# Tuning a nanobody against an Enterococcus cecorum DUF3284 protein

The target was a DUF3284 domain-containing protein from Enterococcus cecorum: MKVTRTIPVTSDEFYDCIENEVMQHAQSKKIHSGLTYNILNKKSGINTTIHIIEYTRHQCYSFTFSSLSENITISYHTEETEDGLKIKMEQIIDGYETKKMNKIFKWFSDGVYLGRMTDTIFEMQKKIEKQRKVV

The starting binder was this nanobody (VHH): QVQLQESGGGSVQAGGSLRLSCVASGSIDSINFYDWYRQAPGKQRELVAGISSRGRANYGDFVKGRFTISRDNAKNTVYLQMDSLKPEDTAVYYCAAFNFSIAVPFLAYWGHGTQVTVSS

Folding the sequences together gives this model.
Amino acid sequence: MKVTRTIPVTSDEFYDCIENEVMQHAQSKKIHSGLTYNILNKKSGINTTIHIIEYTRHQCYSFTFSSLSENITISYHTEETEDGLKIKMEQIIDGYETKKMNKIFKWFSDGVYLGRMTDTIFEMQKKIEKQRKVV
Amino acid sequence: QVQLQESGGGSVQAGGSLRLSCVASGSIDSINFYDWYRQAPGKQRELVAGISSRGRANYGDFVKGRFTISRDNAKNTVYLQMDSLKPEDTAVYYCAAFNFSIAVPFLAYWGHGTQVTVSS
């Protein structure tokens, strides 16, 4: 599944958000390919393990994690343009079969997945704009 | 850290109606999506309905026309209106919320579930 959208943010703003979020959880001074860290929800007791596959600032951020019984890989590929930051978002879910989906996965065959990816890019823009603290 | 609390489950006769509620609390400003799932004894959990932060609703094929998902952002509540209930709708119904972050955009939080029982 792929979605590409250009949003009016800088590459520095986008990658700073990624680095700040990862370093809060990983207690690492730097993000790098191969970094693994955990996010613990203390109220539910659920521990989510994140594995960074590739990180190249201003170019690529790719990672994998488990959700339910599925292994999910998300990749961002970015390019600055005169109109803003061009973001290509890719999502791969292991165990996904488009033509033989059980009821749990029927969701993905109706285009809902692309809608959720598009909404996610919009939320990135909103979060970055809020963090600018424009007066 | 998001907490979800479902309510509105219970027993009803076939053809009846129920309204489930899911109240979200905690760090809810980053929630992108709410979903309702259900799980009957001996069966896998299945998607019932989902709703985005902009109010875009989606449904599982078995639901078509009988259930309606909605949200009230002022109350941080997601609803599932269940009409024309059938005995096959008997299940534990779970609310799920998907927290947005740029680094991990689809992290899920789950409620404890509410029992729905439909008798013939």

The site combined a hydrophobic pocket between the target's helices and strands with a charged helical face. Initially, the nanobody's CDR3 loop placed Ile102 among target Phe14, Ile18 and Met124, while nanobody Asp35 and Arg54 formed salt bridges with target Arg116 and Asp119, respectively.

All structures and binding effects here were computed, not measured. Numbering is sequential along each chain and follows no antibody scheme.

## Mutant 1: position 107

The nanobody received threonine in place of Leu107, a CDR3 residue that rested against target Thr48. The mutation was predicted to improve binding, and this mutant became the current lead.

Thr107 made no lasting contact, but the nanobody shifted, bringing its Phe100 against target Trp107, Tyr113 and Arg116. The benefit may have come from that repositioning.

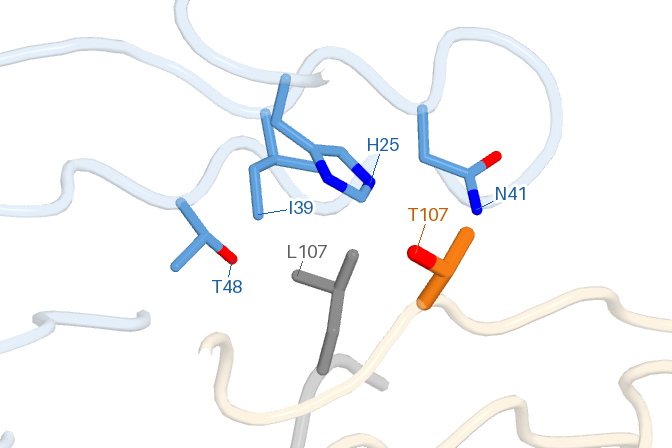
Threonine (orange) in place of Leu107 (gray), with target His25, Ile39, Asn41 and Thr48 in blue. Dashes in these pictures mark polar contacts in a single prediction; only those that persist from model to model count as bonds in the text.

## Mutant 2: positions 58, 100 and 102

This mutant had glutamine in place of Asn58 in CDR2 and tryptophan in place of both Phe100 and Ile102 in CDR3. Asn58 had grazed target Arg116, Phe100 had lain against target Trp107 and Tyr113, and Ile102 had occupied the pocket.

The result was a large predicted loss, with no reliable binding pose. Tryptophan may have been too bulky for the pocket, although no mutation was isolated.

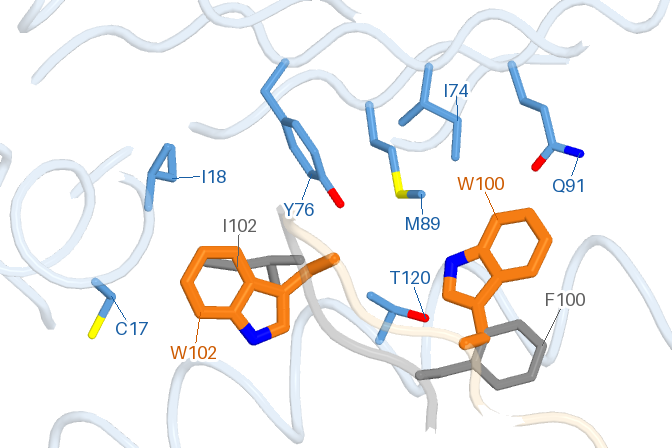
Tryptophan in place of Ile102 and Phe100, with target Cys17, Ile18, Tyr76 and Thr120.

## Mutant 3: position 104

Glutamine went in place of Val104, which touched target His25 and Ile39 from CDR3. This was a much poorer predicted binder.

Gln104 kept both contacts and added hydrogen bonds to target His25 and Tyr37. However, nanobody Phe100 and Phe106 both came away from target Trp107. In this background, the new bonds may not have repaid the lost aromatic packing.

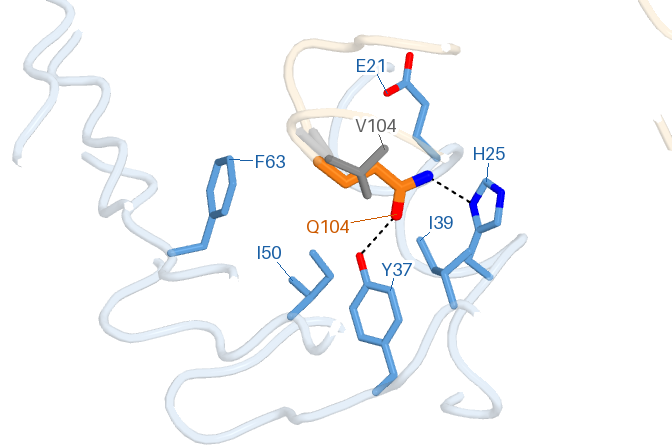
Glutamine in place of Val104, with target His25, Tyr37 and Ile39.

## Mutant 4: position 100

The mutation was glutamate in place of Phe100, whose ring met target Trp107, Tyr113, Arg116 and Met117. The predicted effect was strongly negative, and the nanobody could not be placed with confidence. A carboxylate is costly to bury and probably could not substitute for the ring, even near an arginine.

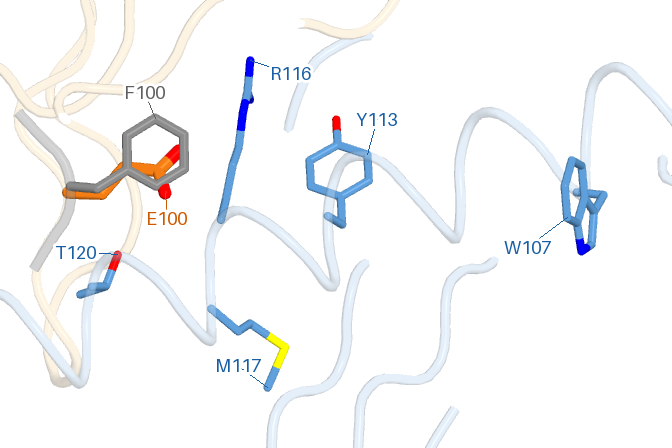
Glutamate in place of Phe100, with target Trp107, Tyr113, Arg116 and Met117.

## Mutant 5: position 32

CDR1 received tyrosine in place of Asn32, which only brushed target Thr120 and Glu123. This was predicted to diminish binding sharply, and no convincing complex emerged. There may have been too little room for a long, rigid ring beside the helix.

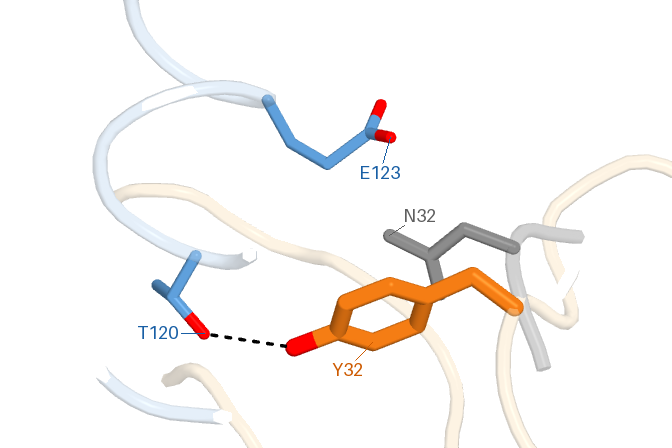
Tyrosine in place of Asn32, with target Thr120 and Glu123.

## Mutant 6: positions 33, 106 and 107

This mutant combined aspartate in place of Phe33, isoleucine in place of Phe106 and serine in place of Thr107. Phe33 in CDR1 had leaned on target Arg116, and Phe106 on target Phe105, Trp107 and Phe108. Thr107 had no regular partner.

A large predicted loss followed, leaving the pose uncertain. Removing two contacting rings was a plausible cause, but their effects could not be separated.

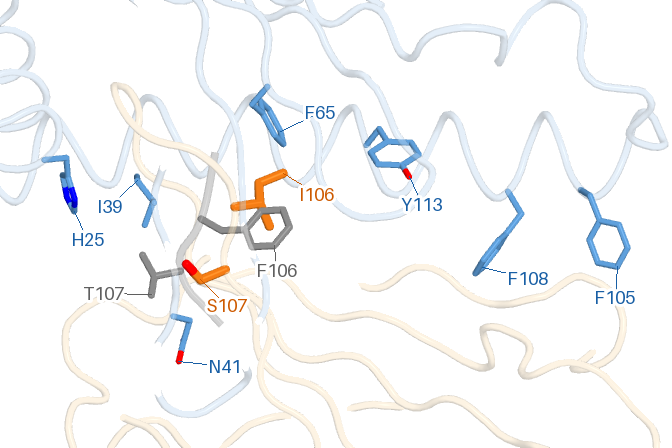
Isoleucine in place of Phe106 and serine in place of Thr107, with target Ile39, Phe105 and Phe108.

## Mutant 7: position 54

Histidine was put in place of Arg54, the CDR2 residue that paired with target Asp119 and lay against target Phe122. It was predicted to impair binding severely, and gave no dependable pose. Being shorter and mostly neutral, histidine probably could not maintain the salt bridge.

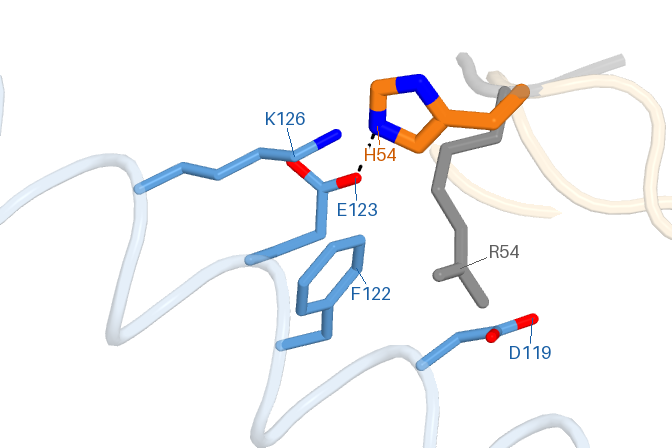
Histidine in place of Arg54, with target Asp119 and Phe122.

## Mutant 8: position 101

CDR3 received arginine in place of Ser101, which hydrogen-bonded to target Glu21. The predicted effect was positive, and Arg101 joined Thr107 in the current lead.

The arginine lay along target Glu21 and hydrogen-bonded to target His25, while nanobody Ala103 and Val104 gained packing against target Tyr61 and Val22, respectively. Its longer reach may have helped seat the loop.

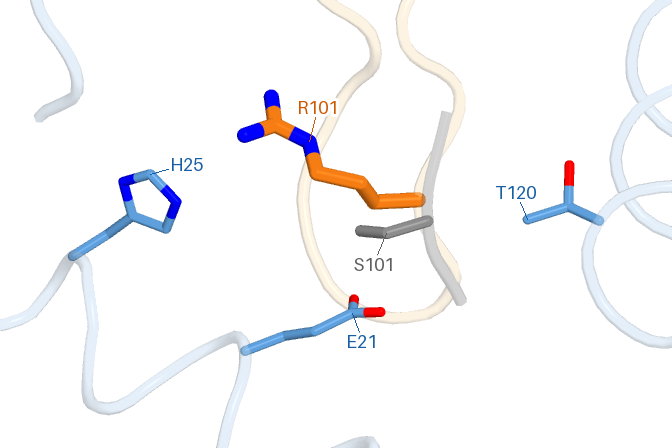
Arginine in place of Ser101, with target Glu21 and His25.

## Mutant 9: positions 33, 53 and 101

The mutations were aspartate in place of Phe33, arginine in place of Ser53 and asparagine in place of Arg101. Phe33 had covered target Arg116 and Asp119, Ser53 in CDR2 had hydrogen-bonded to target Glu123, and Arg101 had reached target Glu21 and His25.

This was a far poorer predicted binder, without a well-defined pose. Repulsion between the new aspartate and target Asp119 may have contributed, but all three positions had contacts to lose.

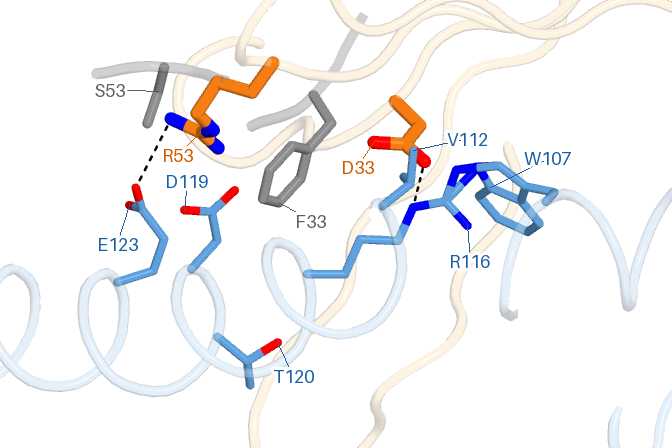
Aspartate in place of Phe33 and arginine in place of Ser53, with target Arg116, Asp119 and Glu123.

## Mutant 10: positions 33, 98 and 105

This mutant carried tyrosine in place of Phe33, alanine in place of Phe98 and valine in place of Pro105. Phe33 had contacted target Arg116 and Asp119. In CDR3, Phe98 had skimmed target Arg116, and Pro105 had sat on target Ile50, Phe63 and Phe65.

Together they produced a large predicted loss. The pose moved, and although Tyr33 hydrogen-bonded to target Asp119, Ala98 had no stable contact and Val105 missed target Ile50. Poorer packing may have outweighed the added bond.

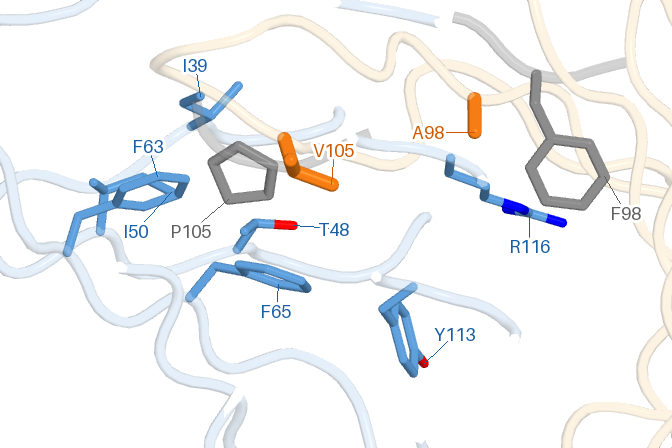
Valine in place of Pro105 and alanine in place of Phe98, with target Ile50, Phe63, Phe65 and Arg116.

## Mutant 11: positions 32, 58 and 104

Here the nanobody had isoleucine in place of Asn32, aspartate in place of Asn58 and glutamine in place of Val104. In the current lead, Asn32 hydrogen-bonded to target Thr120 and Glu123, Asn58 grazed target Arg116, and Val104 touched target Glu21, Val22 and His25.

The combination was predicted to boost binding, and all three mutations were carried forward.

In a shifted pose, Ile32 packed against target Thr120 and Glu123. Asp58 met target Val112 and formed a salt bridge with target Arg116, while Gln104 hydrogen-bonded to target Tyr37 and the backbone of target Glu21. The same glutamine had been unfavorable alone, so its value probably depended on the surrounding sequence and pose.

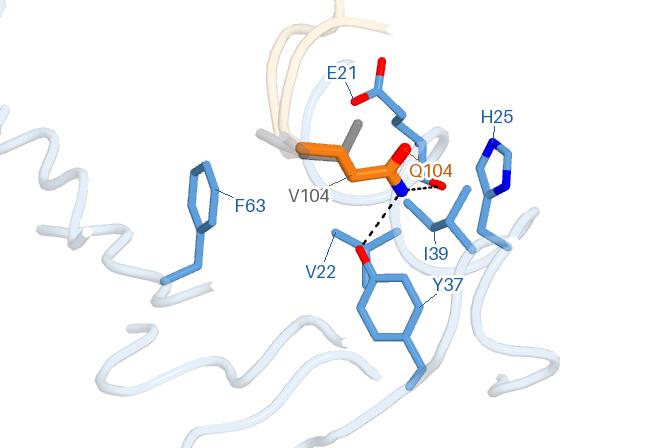
Glutamine in place of Val104, with target Glu21, His25, Tyr37 and Ile39.

## Mutant 12: positions 58, 101 and 104

This mutant had asparagine in place of Asp58, glycine in place of Arg101 and valine in place of Gln104. Asp58 had paired with target Arg116, while the other two had bonded to target Glu21, His25 and Tyr37 between them.

The predicted effect was strongly negative, with no trustworthy pose. Losing these polar interactions together probably mattered, and glycine may also have loosened CDR3.

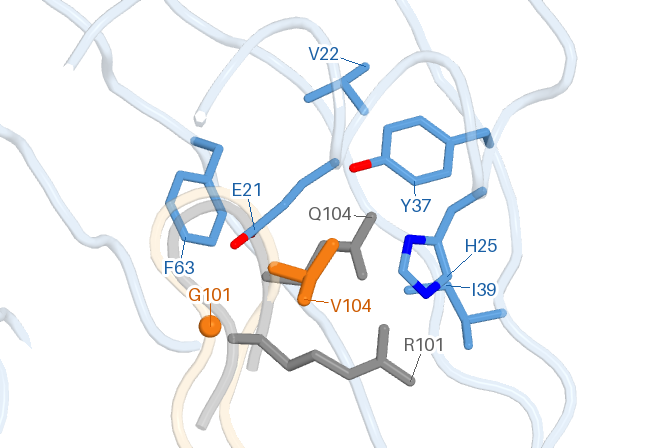
Valine in place of Gln104 and glycine in place of Arg101, with target Glu21, His25 and Tyr37.

## Mutant 13: position 58

Glycine went in place of Asp58, which touched target Val112 and paired with target Arg116. The mutation was predicted to impair binding greatly.

Gly58 held no persistent contact, and nanobody Arg56 lost its hydrogen bond to the backbone of target Gly115. This suggested that aspartate both supplied a useful charge and helped position CDR2.

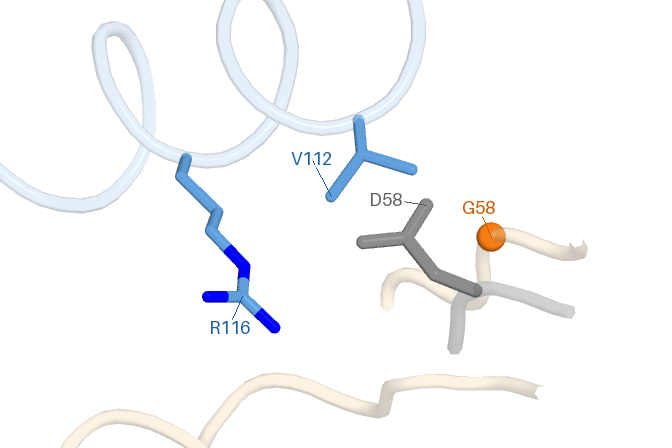
Glycine in place of Asp58, with target Val112 and Arg116.

## Mutant 14: position 52

CDR2 received tyrosine in place of Ser52, which sat against target Asp119. The outcome was a large predicted loss.

Tyr52 contacted target Gly115, Arg116 and Asp119 and hydrogen-bonded to the backbone of target Val112. Meanwhile, nanobody Ile32, Phe33 and Leu47 lost their respective contacts with target Thr120, Asp119 and Phe108. The ring probably made room for itself at its neighbors' expense.

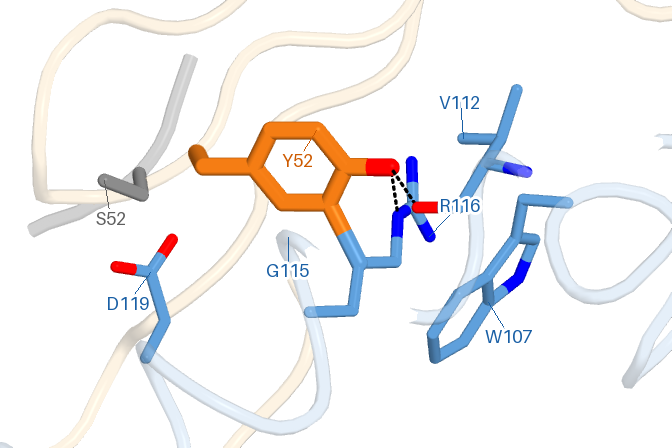
Tyrosine in place of Ser52, with target Val112, Gly115, Arg116 and Asp119.

## Mutant 15: positions 53, 59 and 101

The mutations were isoleucine in place of Ser53, proline in place of Tyr59 and valine in place of Arg101. Ser53 and Arg101 had hydrogen-bonded to target Glu123 and His25, respectively, and Tyr59 in CDR2 had lightly touched target Val112.

This was a much poorer predicted binder whose placement was unresolved. Neither isoleucine nor valine offers a side-chain hydrogen bond, and proline may have distorted the backbone, so any of them could have contributed.

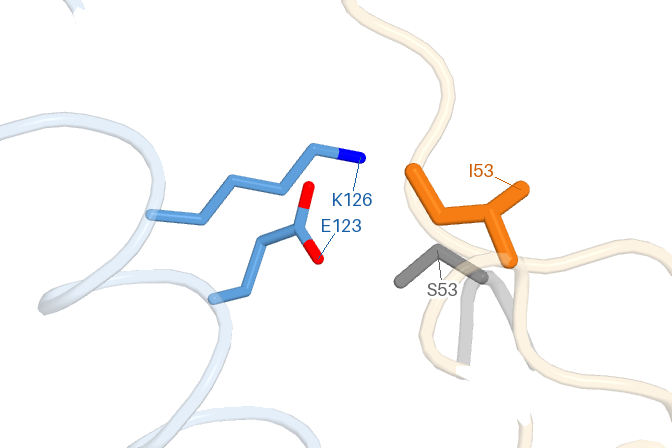
Isoleucine in place of Ser53, overlaid on the current lead's pose, with target Glu123 and Lys126.

## Mutant 16: positions 54, 102 and 106

This mutant combined lysine in place of Arg54, leucine in place of Ile102 and threonine in place of Phe106. Arg54 had paired with target Asp119, Ile102 had nestled among target Phe14, Cys17, Ile18 and Met124, and Phe106 had touched target Thr120.

The set was predicted to diminish binding steeply, and no credible pose was found. Even the two conservative swaps changed side-chain shape, which may have mattered, though losing the ring could equally have been responsible.

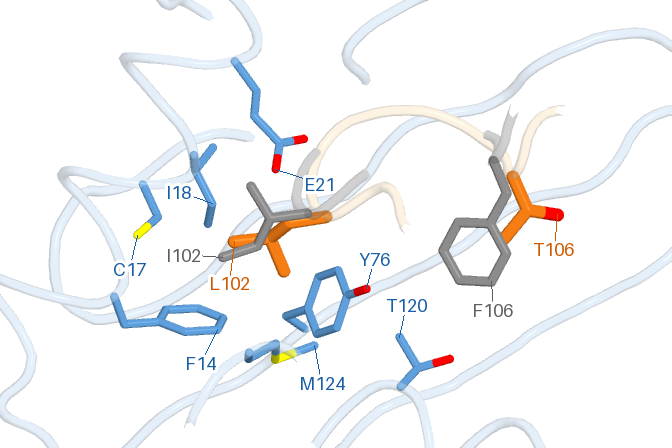
Leucine in place of Ile102 and threonine in place of Phe106, with target Phe14, Ile18, Thr120 and Met124.

## Mutant 17: position 105

Valine was tried alone in place of Pro105, which lay on target strand residues Ile50, Phe63 and Phe65. The predicted loss was large.

Val105 kept both aromatic contacts but traded target Ile50 for Ile74, and nanobody Asp58 lost its salt bridge with target Arg116. Proline's constrained backbone may have held CDR3 in a shape that supported the wider interface.

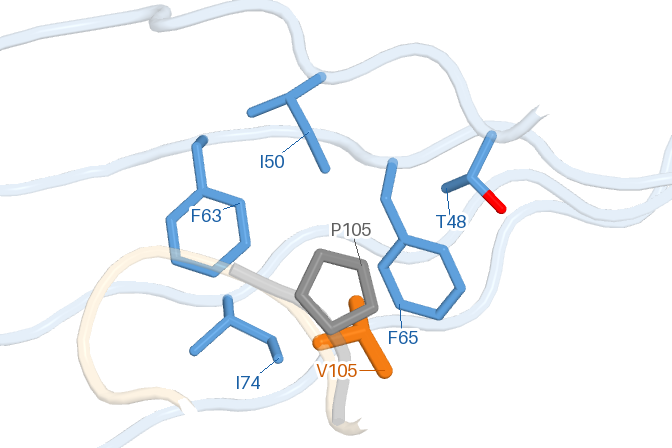
Valine in place of Pro105, with target Ile50, Phe63, Phe65 and Ile74.

## The resulting design and what the target wants

Mutant 11 was the best overall and a far better predicted binder than the start. It carried Ile32, Asp58, Arg101, Gln104 and Thr107, and its interface was modelled with confidence.

Its sequence was: QVQLQESGGGSVQAGGSLRLSCVASGSIDSIIFYDWYRQAPGKQRELVAGISSRGRADYGDFVKGRFTISRDNAKNTVYLQMDSLKPEDTAVYYCAAFNFRIAQPFTAYWGHGTQVTVSS

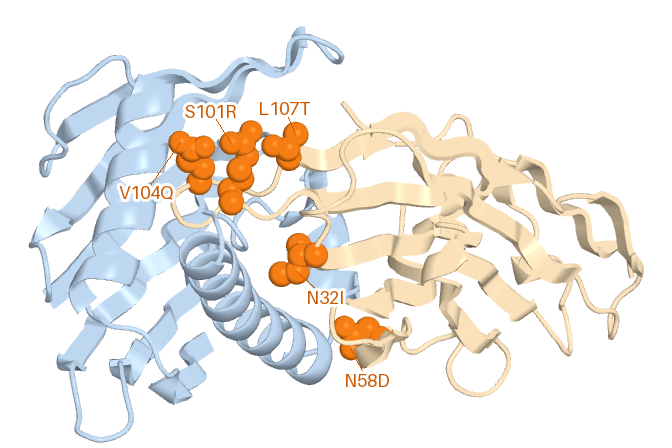
The whole complex, with the target pale blue, the nanobody pale orange and side chains that differ from the start as orange spheres.

In CDR3, the predictions favored a hydrophobic core with polar edges. Ile102 sat in the pocket, aromatic Phe100 lay against the helix, and Pro105 covered the strands. Beside them, the long side chain of Arg101 reached target Glu21 and His25, while Gln104 was favored only as part of a combination.

On the charged helix, the predictions favored complementary charges, with nanobody Arg54 facing target Asp119 and nanobody Asp58, alongside the unchanged Asp35, facing target Arg116. A small residue suited position 52. Ile32, Phe33 and Ser53 completed this surface, although their individual contributions, like that of Ile102, were never isolated.

The predictions argued against tyrosine at nanobody positions 32 or 52, glutamate at 100, valine at 105, and removing the charge at 54 or 58. They also disfavored several mutants that added hydrogen bonds while giving up packing elsewhere, so a new contact is best judged with the whole interface in view.